User: A tryptophan, the only one in the chain, sits in a helix at the site of interest on a DUF7674 domain-containing protein from Sphingobacteriaceae. The binder is a nanobody.

Target: METKVIKTIREWLPQVIHEQICDDYTALQSLAGYFLQHIHGDEDQQAMAIEAAQIVNILYLNGKLHDKNAIENEFLSIIANEETPKSLKKHLAFFPKELRQVYLKTIIEN

Starting nanobody: DVQLQESGGGLVQAGGSLRLSCAASGSISDFNLMGWWRQAPGKEREFVARITDSGITQLADSVKGRFTISIDSAENTLALQMNRLKPEDTAVYYCFAIRARRYWGQGTQVTVSS

Modelled complex:
């Protein structure tokens, strides 16, 4: 019934998964919004953004091609669209090392 | 197959200090995030501190200013320096690490007497 992506996000960050969310696309979009909402905040808010990125990295490392593509398109690309030269260094510091490489590729290919 | 092993726990008087260490069976630099949780008898597990591979730290409000978290790459350990200990800091302290999943240590007992 519930996908692995939605189940994982709900276990770590239940507040990101609203009752209407029933597919991986909207779940990842919601998580991207959560990340962007918290990334410029104080230490506690930044911790929330860091947690979101850790969840995505776990899903990416354990995911099949479909999961990786969904993460790239519905999470990383959304964040990349907000990226500026000044914000890139900050965002990279919040990503786990594996996602940093994927994120940089996403920026270059945009 | 990652194993985490805590050390440095024990009995200490209020106001004292302890330094916890967490050793990993592999390279500690392979993890993206490491940290400490604690659990007192009859209570739920409580976040204490964490550090990312990029050096960003977070501490729980209850320990800010008293505890410091660090990674010692040369010793291949995660450390928690605990100063000005209080009886309410009494708990089993668990190391955790994250990469493809979350890994937990077995825990080390910290007891702070009045």
């Amino acid at each position: 019934m519930e996908t692995k992506v939605i189940k994982t996000i709900r276990e770590w960050l239940p507040q990101v998964i609203h009752e209407q969310i029933c597919d991986d696309y909207t779940a990842l979009q919601s998580l991207a919004g959560y990340f962007l909402q918290h990334i410029h905040g104080d230490e506690d808010q930044q911790a929330m953004a860091i947690e979101a990125a850790q969840i995505v990295n776990i899903l990416y490392l354990n995911g099949k091609l479909h999961d990786k593509n969904a993460i790239e398109n519905e999470f990383l690309s959304i964040i990349a669209n907000e990226e500026t030269p000044k914000s890139l260094k900050k965002h990279l510091a919040f990503f786990p090392k594996e996602l940093r490489q994927v994120y940089l590729k996403t920026i270059i290919e945009n | 197959d990652v194993q985490l092993q805590e050390s440095g726990g024990g009995l200490v008087q209020a106001g004292g200090s302890l330094r916890l260490s967490c050793a990993a069976s592999g390279s500690i630099s392979d993890f993206n995030l490491m940290g400490w949780w604690r659990q007192a008898p009859g209570k739920e597990r409580e976040f204490v501190a964490r550090i990312t591979d990029s050096g960003i730290t977070q501490l729980a409000d209850s320990v800010k200013g008293r505890f410091t978290i660090s990674i010692d790459s040369a010793e291949n350990t995660l450390a928690l320096q605990m100063n000005r200990l209080k009886p309410e800091d009494t708990a089993v302290y668990y190391c955790f690490a994250i990469r493809a999943r979350r890994y937990w240590g077995q825990g080390t007992q910290v007891t702070v007497s009045s």

How do they meet?

Reply: All structures and binding outcomes here are computed predictions, not measurements. Numbering runs sequentially along each chain, without antibody conventions. The nanobody's CDR3 loop covers that tryptophan, the target's Trp12, along with Ile58. CDR1 reaches the target's Gln54, Pro96, Lys97 and Glu98, while CDR2 meets Ala47, Ile50, Ala93, Phe94 and Arg100.

User: Take that as the working design. Does binding drop when the nanobody gets D30I, N32S, D53N and S54P?

Reply: Yes, predicted binding drops sharply. Originally, Asp30 and Asn32 hydrogen-bond to the target's Lys97, Asp53 forms a salt bridge with its Arg100, and Ser54 bonds to its Ala93 backbone. The variant cannot be placed reliably, so disrupted polar contacts are only a plausible cause.

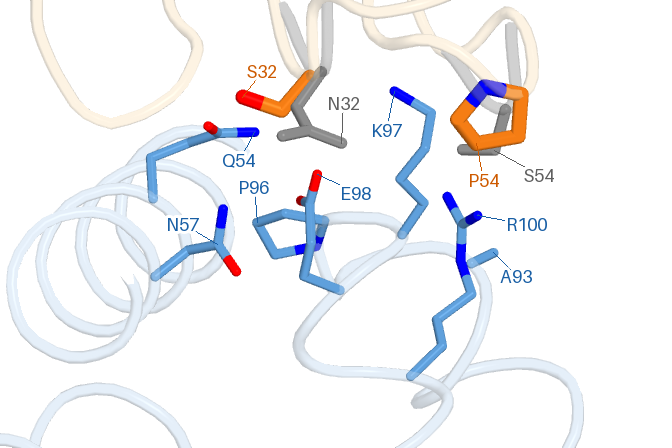
N32S and S54P are overlaid on the earlier pose near the target's Ala93 and Lys97, with old side chains gray, new ones orange and target residues blue. In every panel, a dashed line is a polar contact in that particular model; the discussion ignores those that don't recur across predictions.

User: R99Y: gain, loss or wash?

Reply: A large predicted loss. In CDR3, Arg99 forms a salt bridge with the target's Glu98, which neutral tyrosine cannot reproduce. That may contribute, but the variant's pose is too uncertain to tell.

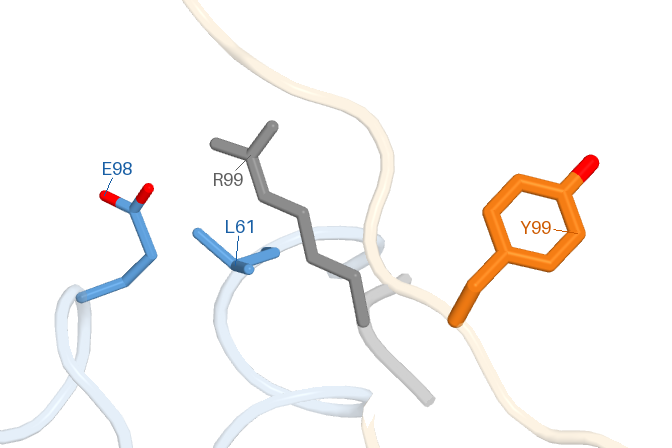
R99Y is shown with the target's Leu61 and Glu98.

User: Would L33M bind better or worse than the working design?

Reply: Better, by prediction, and it joins the working design. Both leucine and methionine at this CDR1 position rest against the target's Gln54. The unbranched, flexible methionine may fit more comfortably, though no new contact explains the gain.

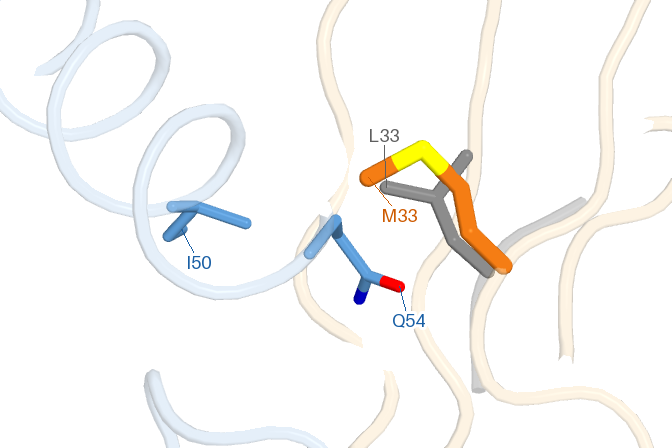
L33M is shown with the target's Ile50 and Gln54.

User: Label F31L as gain, loss or neutral.

Reply: Neutral in the prediction, so Phe31 stays. This CDR1 residue bonds to the target's Lys97 through its backbone, which leucine does too, so the ring seems dispensable. The nanobody's Asp53 also settles against that lysine.

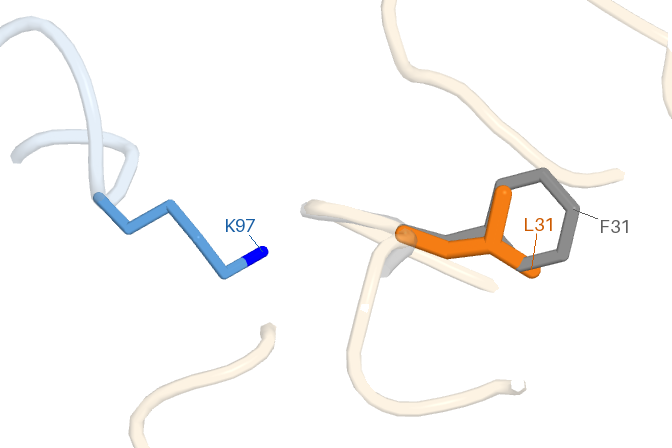
F31L is shown with the target's Lys97.

User: Any binding benefit from D30P, R50D, I98D and R99Y?

Reply: None; the set is a severe predicted liability. Pro30 keeps the backbone bond to the target's Lys97, but the nanobody's Phe31 and Asn32 lose bonds to it. In CDR2, Asp50 gives up arginine's hold on the target's Ala47. In CDR3, Asp98 touches the target's Ile58 but leaves Trp12, and Tyr99 lies against its Leu61 and Glu98 without a salt bridge. A charge on the hydrophobic patch is one likely cost among several.

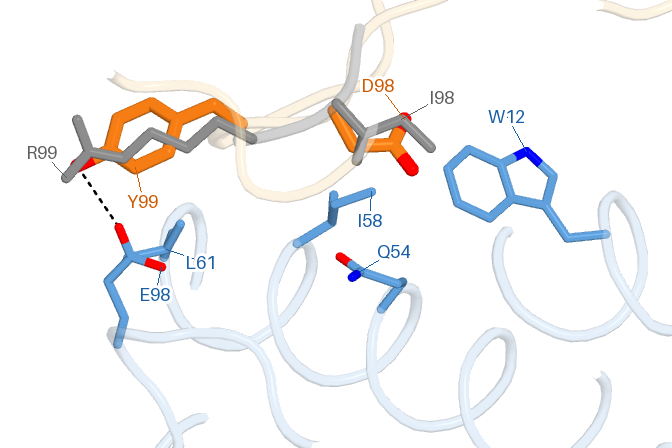
R99Y and I98D are shown with the target's Trp12, Ile58, Leu61 and Glu98.

User: Do N32L, I98D, R99K and R102F tend to improve or spoil binding?

Reply: They are predicted to spoil it badly, leaving no dependable pose. Leucine cannot make Asn32's side-chain hydrogen bonds, and aspartate is a poor substitute for Ile98 against the target's Trp12. Lys99 keeps its charge, while Phe102 replaces an arginine that also touches that tryptophan. Their effects cannot be separated.

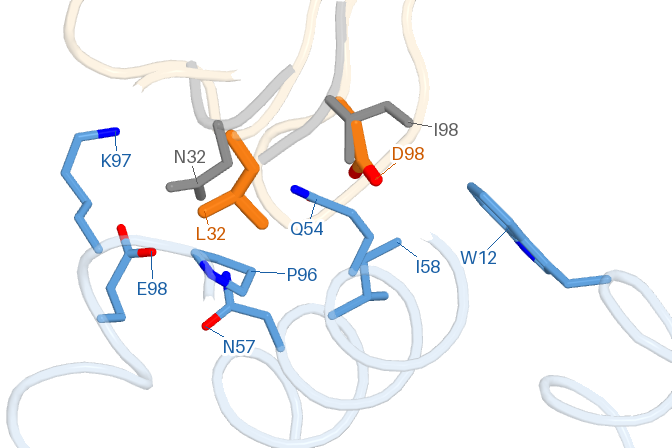
N32L and I98D are overlaid on the earlier pose near the target's Trp12, Ile58, Lys97 and Glu98.

User: Does binding fall with F31L, M33L, S54A and R102Q?

Reply: Yes, it is predicted to fall. Ala54 still touches the target's Ala93 but lacks serine's hydroxyl and loses the hydrogen bond. Leu31 only grazes the target's Lys97, while Leu33 and Gln102 keep their contacts with its Gln54 and Trp12. Undoing the favorable methionine and losing the serine bond may both contribute.

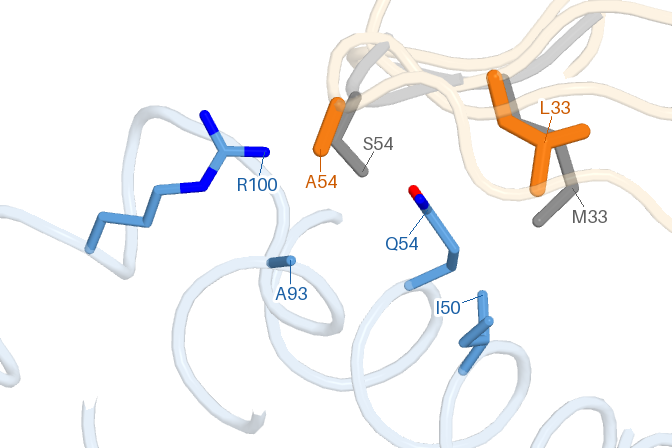
S54A and M33L are shown with the target's Ile50, Gln54, Ala93 and Arg100.

User: N32I, S54N, I98T and R99L: gain, loss or wash?

Reply: A heavy predicted loss, with no trustworthy placement. The nanobody trades polar Asn32 and charged Arg99, both partners of the target's Glu98, for hydrocarbon side chains. It also enlarges Ser54 and shrinks Ile98. Any of these could be responsible.

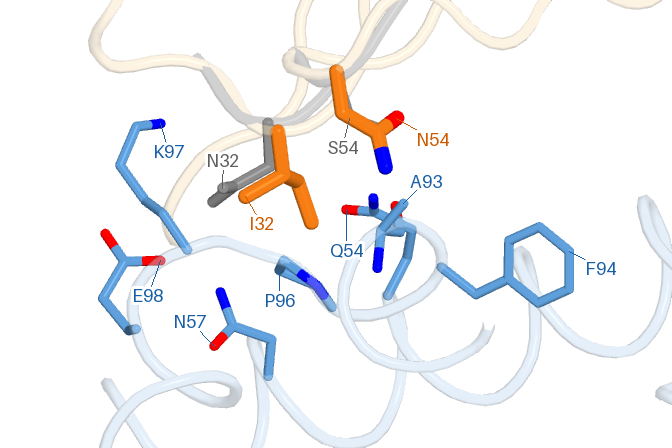
N32I and S54N are overlaid on the earlier pose near the target's Ala93, Pro96, Lys97 and Glu98.

User: Would A100F bind better or worse?

Reply: Better, according to the model, and it is carried forward. Like alanine, this CDR3 phenylalanine touches the target's Leu61 and bonds through its backbone to Asn62. The larger ring probably covers that leucine more fully. Elsewhere, the nanobody's Asn32 shifts its bonds from the target's Lys97 to Gln54 and Asn57, and its Asp53 picks up the Lys97 backbone.

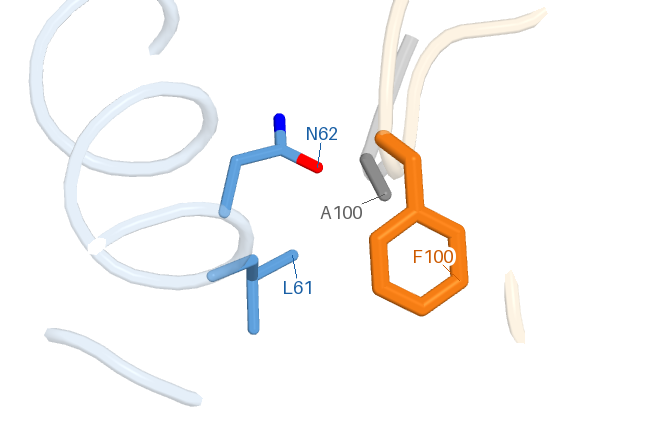
A100F is shown with the target's Leu61 and Asn62.

User: How would you label F31Y, S54V, I98L and R101Q?

Reply: As a large predicted loss, with the pose unresolved. Before the change, Phe31 bonds through its backbone and Arg101 only brushes the target's Ile58. Valine removes Ser54's hydroxyl, and leucine reshapes the side chain facing the target's Trp12. Those two are likelier suspects, but neither is isolated.

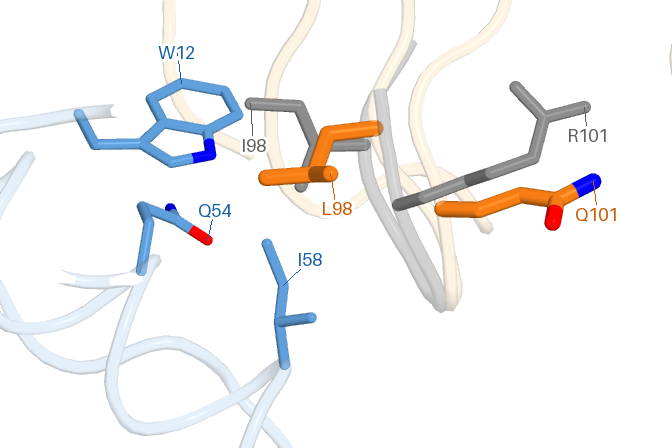
I98L and R101Q are shown with the target's Trp12, Gln54 and Ile58.

User: Any benefit from R102K?

Reply: No predicted benefit and no harm, so Arg102 stays. Lysine lies against the target's Trp12 as arginine does, suggesting that either long, positive side chain suits the ring. The nanobody's Asn32 swings from the target's Asn57 back to Lys97.

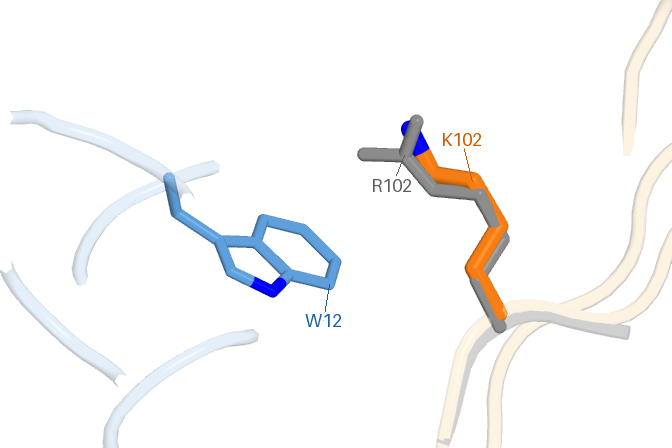
R102K is shown with the target's Trp12.

User: Does R99Y improve or spoil binding now that Met33 and Phe100 are present?

Reply: It tends to spoil predicted binding, though less severely than before. Arg99 touches the target's Leu61 and pairs with Glu98, despite the like charge of Lys97 nearby. Tyrosine keeps only the leucine contact, and the nanobody's Asn32 loses its backbone bond to the target's Gln54. The bulky ring may suit this charged spot poorly.

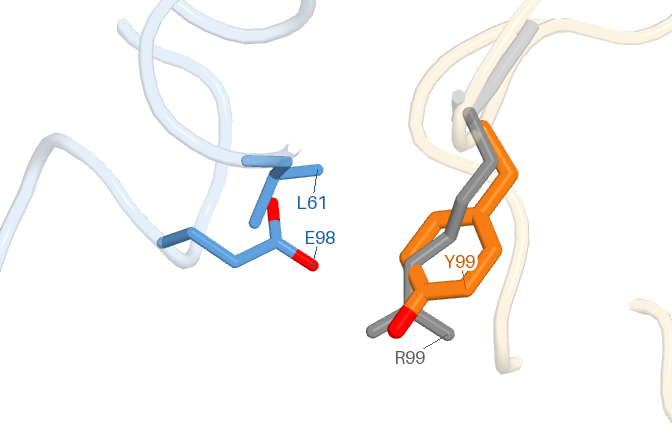
R99Y is shown with the target's Leu61 and Glu98.

User: Does binding drop with R50V, I98Y, R99K and F100H?

Reply: Yes, steeply in the prediction, and no reliable pose emerges. Arg50 is only marginally in contact by now, and Lys99 conserves charge. Tyr98 may crowd the target's Trp12 and Ile58, and polar His100 may cover its Leu61 less well, but both ideas are inferences.

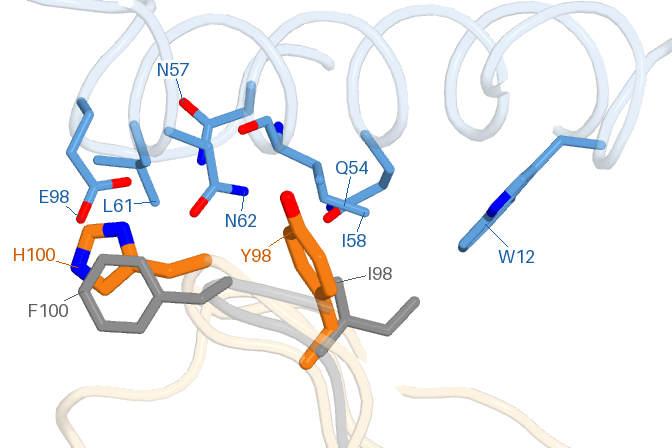
I98Y and F100H are overlaid on the earlier pose near the target's Trp12, Ile58, Leu61 and Asn62.

User: F31L, I56L, T57I and R99H: gain, loss or wash?

Reply: A predicted gain, and all four enter the working design. Leu31 keeps its backbone bond to the target's Lys97. In CDR2, Leu56 holds the target's Ala93 and Phe94 but leaves Ile50, while Ile57 skims its Glu43 where threonine had no lasting contact. His99 gives up the salt bridge to the target's Glu98, so that pairing is not essential, and it also avoids arginine's repulsion from Lys97. The nanobody's Asp53 gains contact with the target's Pro96. These changes do not clearly explain the gain, and no single substitution earns the credit.

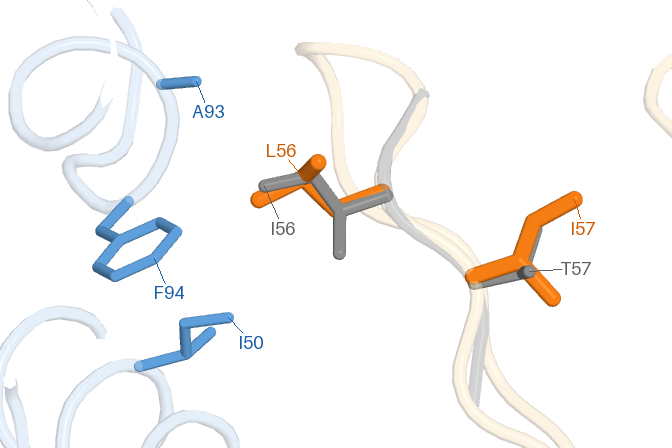
I56L and T57I are shown with the target's Ile50, Ala93 and Phe94.

User: Would R50S, S54G, L56M and R102Y bind better or worse?

Reply: Far worse, the model predicts, without settling on a pose. Glycine removes the Ser54 side chain from the target's Ala93 and may loosen CDR2. The other substitutions alter residues touching the target's Phe94 and Trp12 or grazing its Ala47, so the cause stays open.

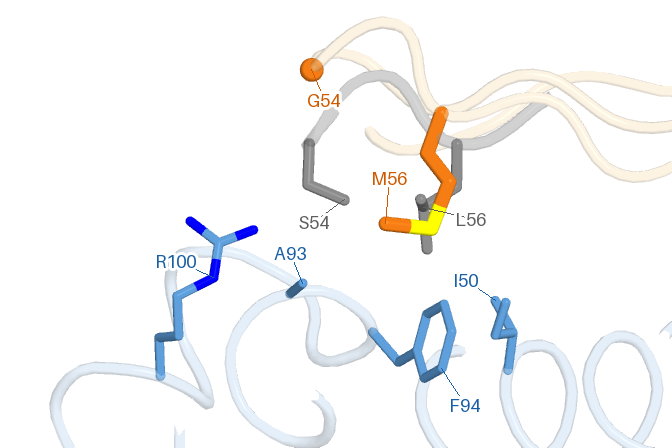
L56M and S54G are overlaid near the target's Ile50, Ala93, Phe94 and Arg100.

User: Label M33I, S54G, F100I and R101E as gain, loss or neutral.

Reply: A large predicted loss. Ile33 still meets the target's Gln54, but Gly54 loses the hydrogen bond to its Ala93. Ile100 keeps the backbone bond to the target's Asn62 while losing Leu61, and Glu101 drops arginine's faint contact with Ile58. Weakening CDR2 and CDR3 together probably accounts for much of it.

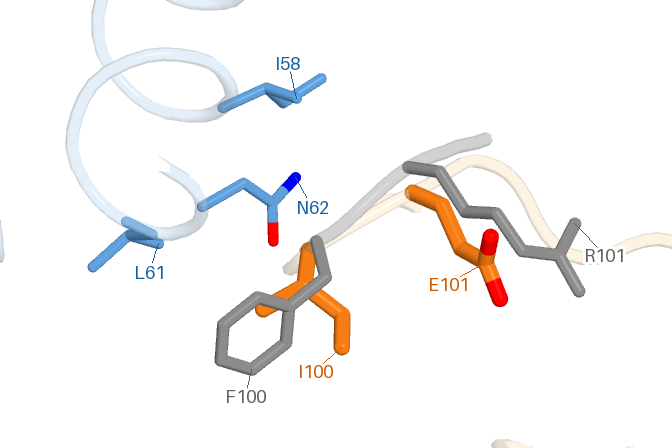
F100I and R101E are shown with the target's Ile58, Leu61 and Asn62.

User: Which design comes out best?

Reply: The one carrying F31L, L33M, I56L, T57I, R99H and A100F. It is predicted to bind far better than the starting nanobody, with a confidently modelled interface.

Final nanobody: DVQLQESGGGLVQAGGSLRLSCAASGSISDLNMMGWWRQAPGKEREFVARITDSGLIQLADSVKGRFTISIDSAENTLALQMNRLKPEDTAVYYCFAIHFRRYWGQGTQVTVSS

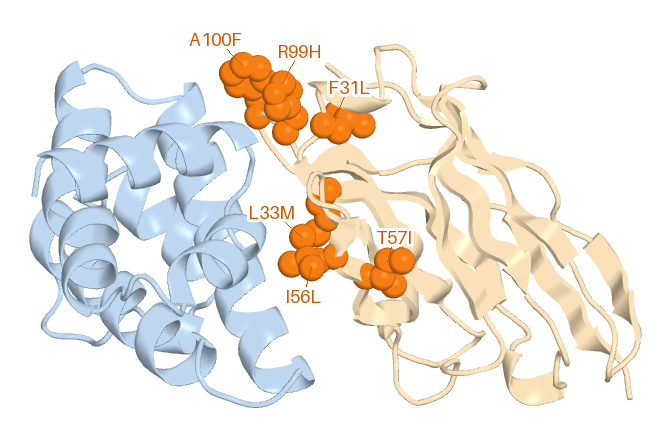
The final complex shows the target in pale blue, the nanobody in pale orange and the side chains that differ from the start as orange spheres.

User: What does this target want from a binder?

Reply: The predictions favor hydrophobic cover on its helices and polar partners around its Lys97. The clearest preferences, each from a single substitution, are nanobody Phe100 against the target's Leu61 and Met33 against its Gln54. They also favor Ile98 on the target's Trp12 and Ile58, arginine or lysine at nanobody position 102 beside that tryptophan, and an aliphatic residue such as Leu56 against the target's Ala93 and Phe94.

On the polar side, the backbone of nanobody residues 29 to 31 holds the target's Lys97. Asn32 bonds to the target's Asn57 and Glu98, Asp53 pairs with its Lys97 and Arg100, and Ser54 bonds to its Ala93 backbone.

The predictions argue against tyrosine at nanobody position 99, where arginine and histidine are both workable. They also discourage replacing the nanobody's Asn32, Ser54 or Ile98: every variant that does so fares worse, although always alongside other substitutions.